# Designing a minibinder for the RRM domain of U2 small nuclear ribonucleoprotein B''

Target sequence: KTLFVENLPDKCDSMMLSMLFSQFQGFKEVHMVESKKGIAFIEFEDEIKSGFAMTNLQHFKVTPEKPMVVSFAAQ

Starting binder sequence: GATIEEARRVFERARKKIRDPFTLSHFDRAMDEAEKRYRAVEPSEEAKRALRELVAALKEVANAEGGASPAQLQKLGQAPAQLNFSLMMQAQ

Modelled complex:
């Protein structure tokens, strides 16, 4: 139910990701790791809703050069 | 060019090719939000491009024989998200 997102542009912040992922049912919140650039964790209500978002946003381009990569977070 | 009214008309045809109720509910909401946001602002060039891509993706689904392919559904899945994202960024 938590997604791992990587390959994010440096200027992509939690607000931008919230605007994107809030379009999907079950979105809860965005967690960004300050010490790690280009990644984020997206929490959803359950795995069905997170899986739908993952499928629909796979390789979504916040910028043309960096299609984001979405996977289920370990654990 | 593409208009928000055209996107709605084509979506009404495309939705008949979407069999999964959860998927259909998502796109119903995404289209409603996109129309509301698009009409509330003077759309940027990025939003206009996203609308053209959305109409193209909707046409592919609407014209699919026997239902939309996985590739067509993925392209459609990103297009409303791109339009809404562009409009939300513009509104900031």
């Amino acid at each position: 139910k938590t997604l791992f997102v990587e390959n994010l542009p440096d200027k992509c912040d939690s607000m931008m990701l919230s605007m994107l992922f809030s379009q999907f049912q079950g979105f809860k919140e965005v967690h960004m790791v300050e010490s790690k650039k280009g990644i984020a964790f997206i929490e959803f209500e359950d795995e069905i809703k997170s899986g739908f978002a993952m499928t629909n946003l796979q390789h979504f381009k916040v910028t043309p050069e960096k299609p984001m990569v979405v996977s289920f977070a370990a654990q | 060019g593409a208009t928000i009214e055209e996107a709605r008309r084509v979506f009404e045809r495309a939705r008949k090719k979407i069999r999964d109720p959860f998927t259909l509910s998502h796109f119903d909401r995404a289209m409603d939000e996109a129309e509301k946001r698009y009409r509330a602002v003077e759309p940027s060039e990025e939003a206009k491009r996203a609308l053209r891509e959305l109409v193209a993706a909707l046409k592919e689904v609407a014209n699919a024989e026997g239902g939309a392919s996985p590739a067509q559904l993925q392209k459609l899945g990103q297009a409303p998200a791109q339009l809404n994202f562009s409009l939300m960024m513009q509104a900031q």

The target is the RNA recognition motif (RRM) domain of U2 small nuclear ribonucleoprotein B'' from Dictyostelium discoideum. The 92-residue binder meets it mainly through two helices. Helix 2 lies against target Phe24, Gln25, Lys49 and Phe52, while helix 4 covers a hydrophobic patch around target Met16, Met19, Leu20 and Phe60 and hydrogen-bonds with Gln23 and Gln58.

All structures and binding effects here are computed predictions, not laboratory measurements. Each candidate makes one replacement in the reference, the best design so far.

## 1. Position 81

Problem: The first candidate has serine in place of Ala81, a helix 4 residue whose backbone hydrogen-bonds to target Gln23. What does adding a hydroxyl do?

Solution: It is predicted to weaken binding, so the starting design remains the reference. The hydrogen bond disappears, and Ser81 only grazes target Leu20, Gln23, Phe24, Leu57 and Phe60. These mostly nonpolar surroundings probably suit a methyl group better.

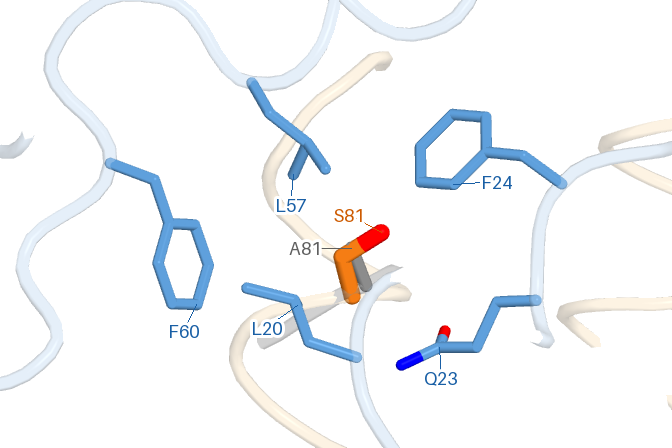
Serine (orange) in place of binder Ala81 (gray), with target Leu20, Gln23, Phe24, Leu57 and Phe60 in blue. Throughout, dashed lines are the polar contacts of just the one model drawn; a bond that most other predictions lack is treated as absent in the text.

## 2. Position 78

Problem: Binder Gln78, on helix 4, hydrogen-bonds to the backbone of target Gln58. How does asparagine in place of Gln78 fare?

Solution: This replacement is predicted to strengthen binding, and the candidate becomes the reference. Asn78 keeps that bond and adds a backbone-to-backbone one with target Asn56. Binder Ala81 trades its bond to target Gln23 for contact with Phe60. The shorter amide may let the helix settle closer to the target's backbone.

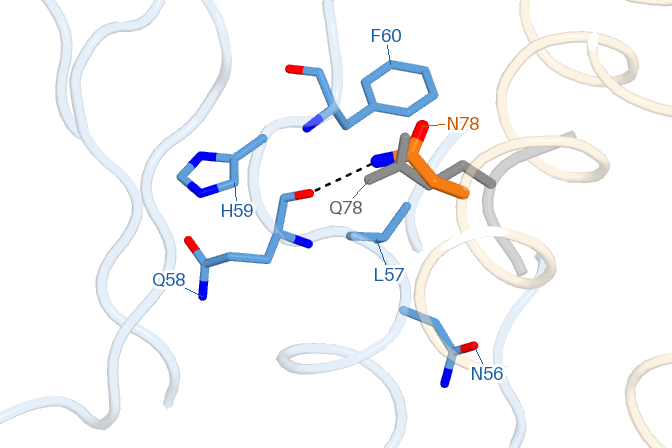
Asparagine in place of binder Gln78, with target Asn56 through Phe60.

## 3. Position 84

Problem: On binder helix 4, Asn84 just brushes target Gln23. What follows from leucine in place of Asn84?

Solution: Binding is predicted to weaken greatly, and Asn84 stays. Leu84 rests against target Met19, and the binder sits differently on the target. The new hydrophobic contact may favor a placement that suits the rest of the interface less well.

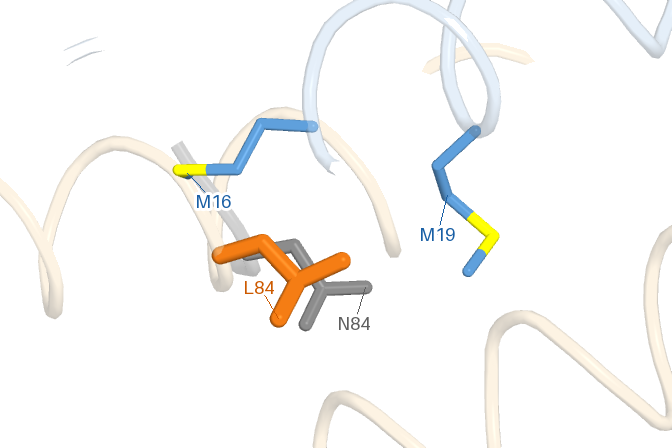
Leucine in place of binder Asn84, with the old binder overlaid on the new placement beside target Met16 and Met19.

## 4. Position 32

Problem: Asp32, on binder helix 2, makes no lasting contact with the target. Does serine in place of Asp32 matter?

Solution: Predicted binding is essentially unchanged, and the reference stands. Ser32 does not engage the target either, which probably explains why losing the charge has so little effect.

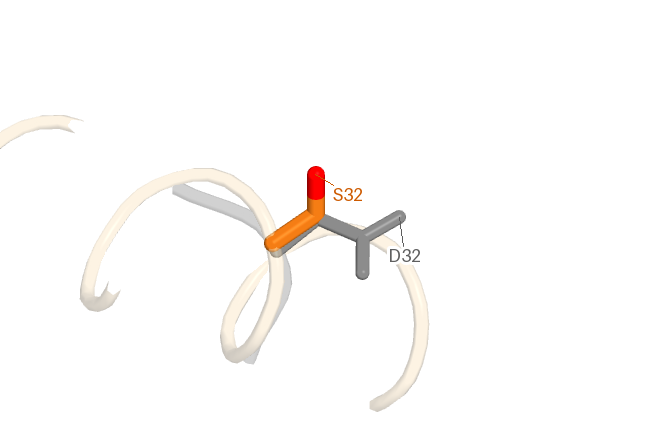
Serine in place of binder Asp32, with no target residue near enough to draw.

## 5. Position 82

Problem: Binder Gln82, on helix 4, lies against target Phe60. What happens with glutamate in place of Gln82?

Solution: Glutamate is predicted to weaken binding and is not kept. It still meets target Phe60, but binder Ala81 loses contact with that ring. Since glutamate is shaped much like glutamine, the likely cost is a charge beside a nonpolar surface.

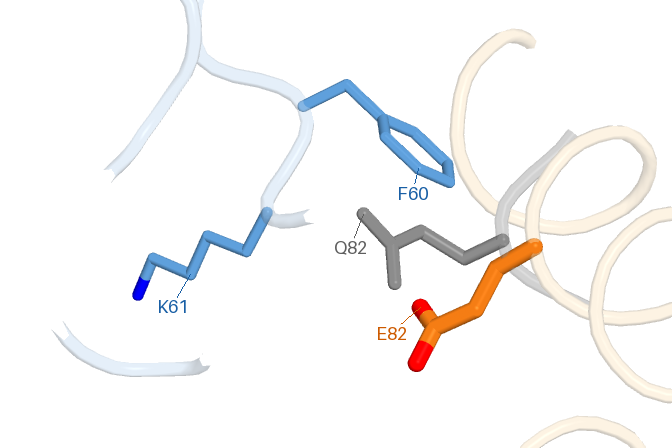
Glutamate in place of binder Gln82, with target Phe60 and Lys61.

## 6. Position 52

Problem: The binder's Arg52, on helix 3, has no consistent partner on the target. What does reversing its charge, with aspartate in place of Arg52, do?

Solution: The reversal is predicted to leave binding about the same, so Arg52 stays. Asp52 also lacks a partner, suggesting that this position lies outside the interface. Binder Gln82 gains a hydrogen bond to the backbone of target Lys61, without evident benefit.

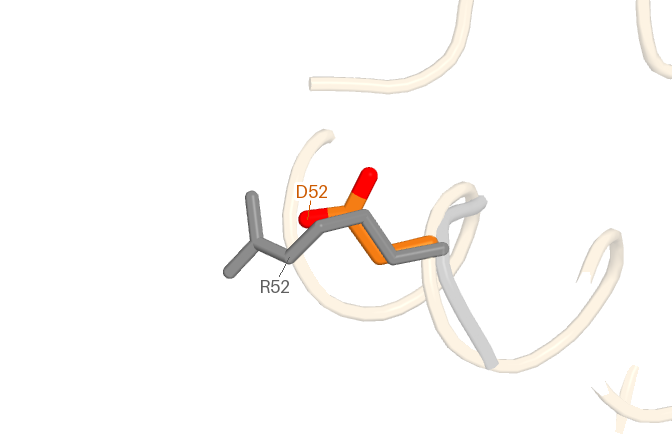
Aspartate in place of binder Arg52, with no target residue within drawing range.

## 7. Position 81

Problem: In the reference carrying Asn78, binder Ala81 rests on target Phe60. How does serine in place of Ala81 behave in this setting?

Solution: Once again it is predicted to weaken binding, and alanine stays. Ser81 keeps the Phe60 contact, while binder Met88 parts from target Gln23. Both serine candidates suggest that a hydroxyl is poorly accommodated among these nonpolar neighbors.

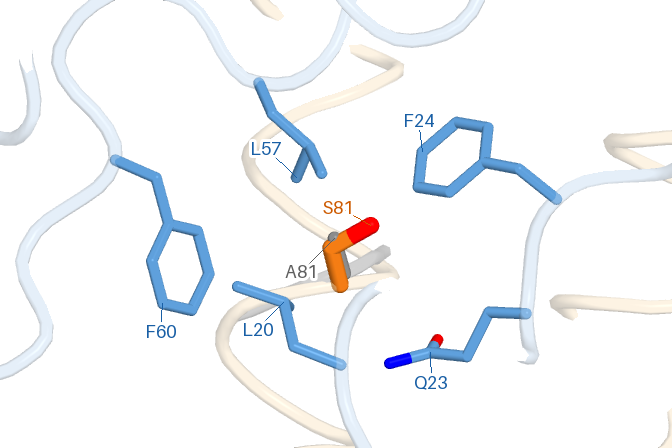
Serine in place of binder Ala81, with target Leu20, Gln23, Phe24, Leu57 and Phe60.

## 8. Position 22

Problem: Phe22, on binder helix 2, spans target Gln25, Lys49 and Phe52. What is the effect of isoleucine in place of Phe22?

Solution: Binding is predicted to weaken, so Phe22 is retained. Ile22 reaches only target Phe52, and binder Thr23 loses its contact with that residue. A branched aliphatic side chain apparently cannot cover the same surface as a broad ring.

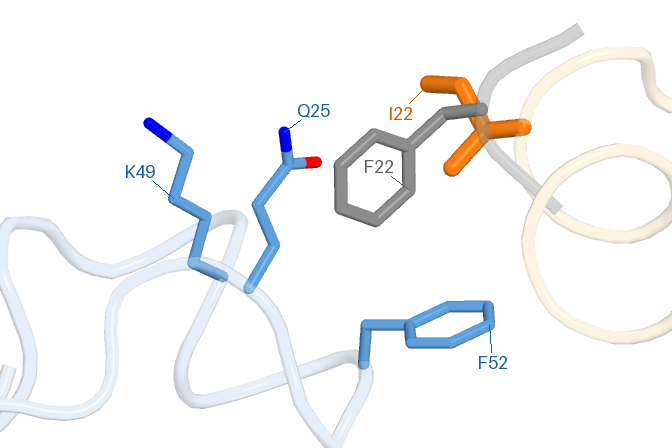
Isoleucine in place of binder Phe22, with target Gln25, Lys49 and Phe52.

## 9. Position 78

Problem: Binder Asn78 hydrogen-bonds with the backbones of target Asn56 and Gln58. How does phenylalanine in place of Asn78 compare?

Solution: It is predicted to weaken binding sharply, and Asn78 stays. Phe78 leans on target Phe60, but the hydrogen bonds vanish. Binder Ala81 also loses target Phe60, and binder Met89 loses target Met19. Asparagine and glutamine can both bond to the target's backbone here, a role that a ring seems unable to make up for.

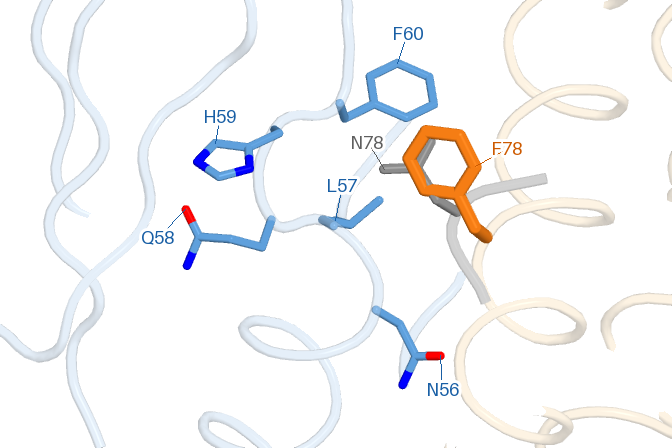
Phenylalanine in place of binder Asn78, with target Asn56 through Phe60.

## 10. Position 26

Problem: His26, on binder helix 2, sits against target Phe24 and Phe52. What comes of asparagine in place of His26?

Solution: The replacement is predicted to weaken binding by a wide margin and is dropped. Asn26 keeps target Phe52 but not Phe24, and binder Phe22 loses target Gln25. The small amide probably cannot bridge the two aromatic residues as the histidine ring does.

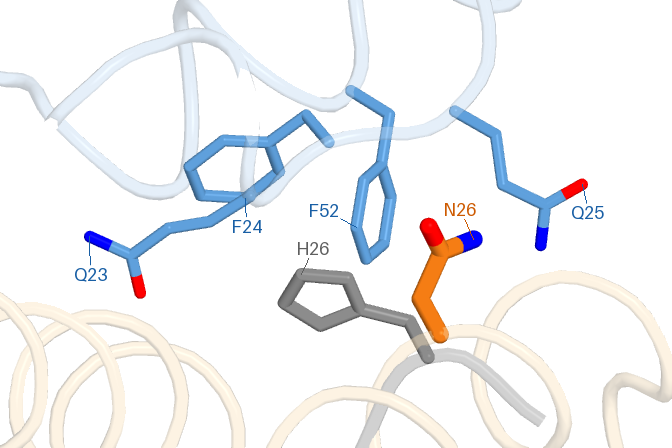
Asparagine in place of binder His26, with target Gln23, Phe24, Gln25 and Phe52.

## 11. Position 77

Problem: Gly77, on binder helix 4, makes only glancing contact with target Asn56. What does leucine in place of Gly77 bring?

Solution: Leucine is predicted to weaken binding, so glycine stays. Leu77 presses against target Thr55 and Asn56, and these added contacts do not explain the result. A bulky nonpolar group may simply fit this polar spot poorly.

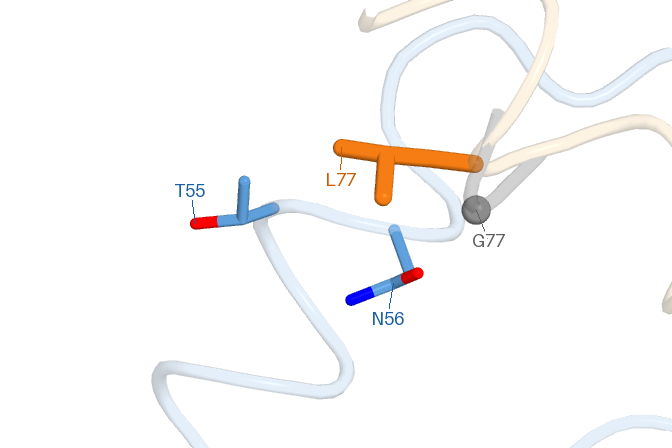
Leucine in place of binder Gly77, with target Thr55 and Asn56.

## 12. Position 27

Problem: Binder Phe27, on helix 2, skims target Asn56. How does tryptophan in place of Phe27 affect binding?

Solution: The larger ring is predicted to weaken it, and the reference is unchanged. Trp27 touches Asn56 just as lightly, so the contacts offer no explanation.

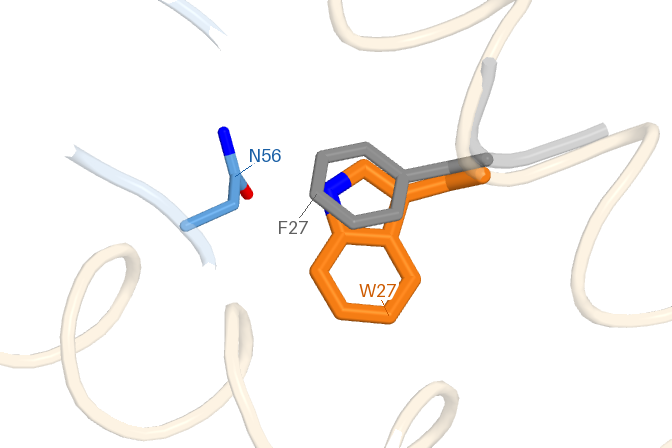
Tryptophan in place of binder Phe27, with target Asn56.

## 13. Position 26

Problem: Binder His26 contacts the rings of target Phe24 and Phe52. What happens with tryptophan in place of His26?

Solution: Binding is predicted to weaken, and histidine stays. Trp26 keeps those contacts and hydrogen-bonds to the backbone of target Gln23, but binder Ala81 loses target Phe60 and binder Gln92 loses target Met19. Together with the asparagine result, this suggests that size matters: a small group falls short, while a large one disturbs packing elsewhere.

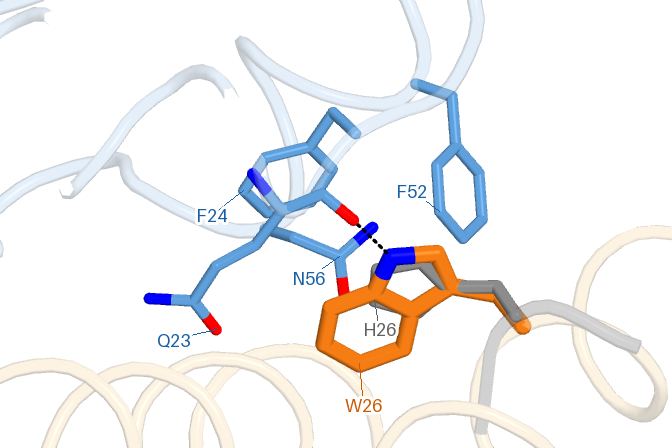
Tryptophan in place of binder His26, with target Gln23, Phe24, Phe52 and Asn56.

## 14. Position 82

Problem: Binder Gln82 rests against target Phe60. What does shortening it, with asparagine in place of Gln82, do?

Solution: Shortening is predicted to weaken binding, so Gln82 remains. Asn82 still meets Phe60, and binder Ala81 and Asn84 gain hydrogen bonds to target Gln23. However, binder Asn78 loses its bond to target Gln58, and binder Ala81 and Met89 part from target Phe60 and Met19, respectively. Given the glutamate result, both the length and the neutrality of glutamine seem useful.

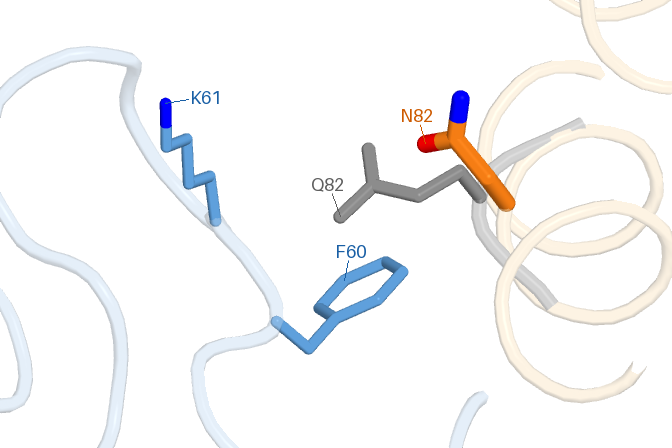
Asparagine in place of binder Gln82, with target Phe60 and Lys61.

## 15. Position 88

Problem: Met88, on binder helix 4, lies across target Met19 and Gln23. How does serine in place of Met88 fare?

Solution: Serine is predicted to weaken binding and is set aside. It retains only the Met19 contact, although binder Gln82 gains a hydrogen bond to the backbone of target Lys61. Methionine's long, flexible chain likely covers surface that serine leaves bare.

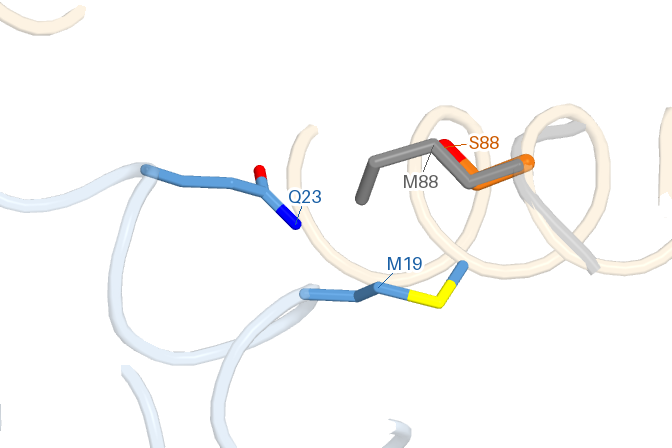
Serine in place of binder Met88, with target Met19 and Gln23.

## 16. Position 80

Problem: Pro80, on binder helix 4, only grazes target Gln23. What follows from tyrosine in place of Pro80?

Solution: Tyrosine is predicted to strengthen binding, and this candidate becomes the reference. Tyr80 also just grazes Gln23, so its contacts do not account for the gain. Proline lacks the backbone NH needed for helical hydrogen bonding, and removing it may give helix 4 a more regular shape.

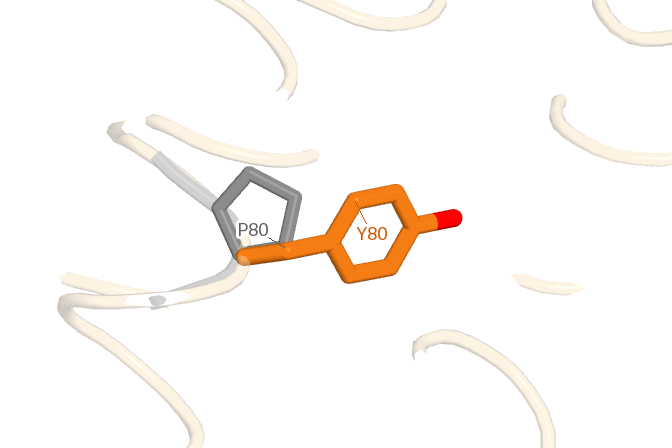
Tyrosine in place of binder Pro80, with no target residue near enough to draw.

## The final design

The best design carries asparagine in place of Gln78 and tyrosine in place of Pro80. Together they are predicted to strengthen binding greatly over the start, and the interface is modelled with confidence.

Final binder sequence: GATIEEARRVFERARKKIRDPFTLSHFDRAMDEAEKRYRAVEPSEEAKRALRELVAALKEVANAEGGASPAQLQKLGNAYAQLNFSLMMQAQ

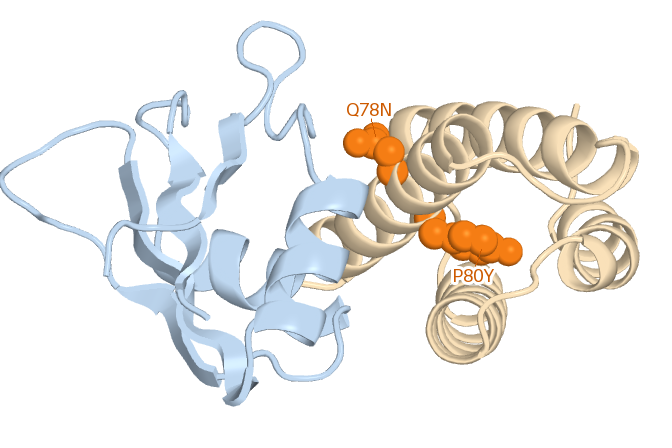
The whole final complex, with the target pale blue, the binder pale orange and side chains that differ from the start as orange spheres.

## What this target wants from a binder

On binder helix 2, the predictions favor rings of the right size: phenylalanine at 22 across target Gln25, Lys49 and Phe52, and histidine at 26 against target Phe24 and Phe52.

On helix 4, they favor a short amide at 78 for the backbone of target Gln58, a small nonpolar residue at 81 and neutral glutamine at 82 beside target Phe60, and a long nonpolar chain at 88 over target Met19 and Gln23. Tyrosine is preferred to proline at 80. In the final model, binder Phe85 and Met89 cover the hydrophobic patch around target Met16, and binder Thr23, Gln74 and Gln92 meet target Phe52, Thr55 and Met19, respectively, though no candidate tests these positions.

The predictions disfavor a hydroxyl at binder position 81, a negative charge or shorter chain at 82, phenylalanine at 78, tryptophan at 26 or 27, and leucine at 77 or 84. They are indifferent to the charge changes tried at 32 and 52. Above all, they caution against adding a contact at the expense of the packing and hydrogen bonds already in place.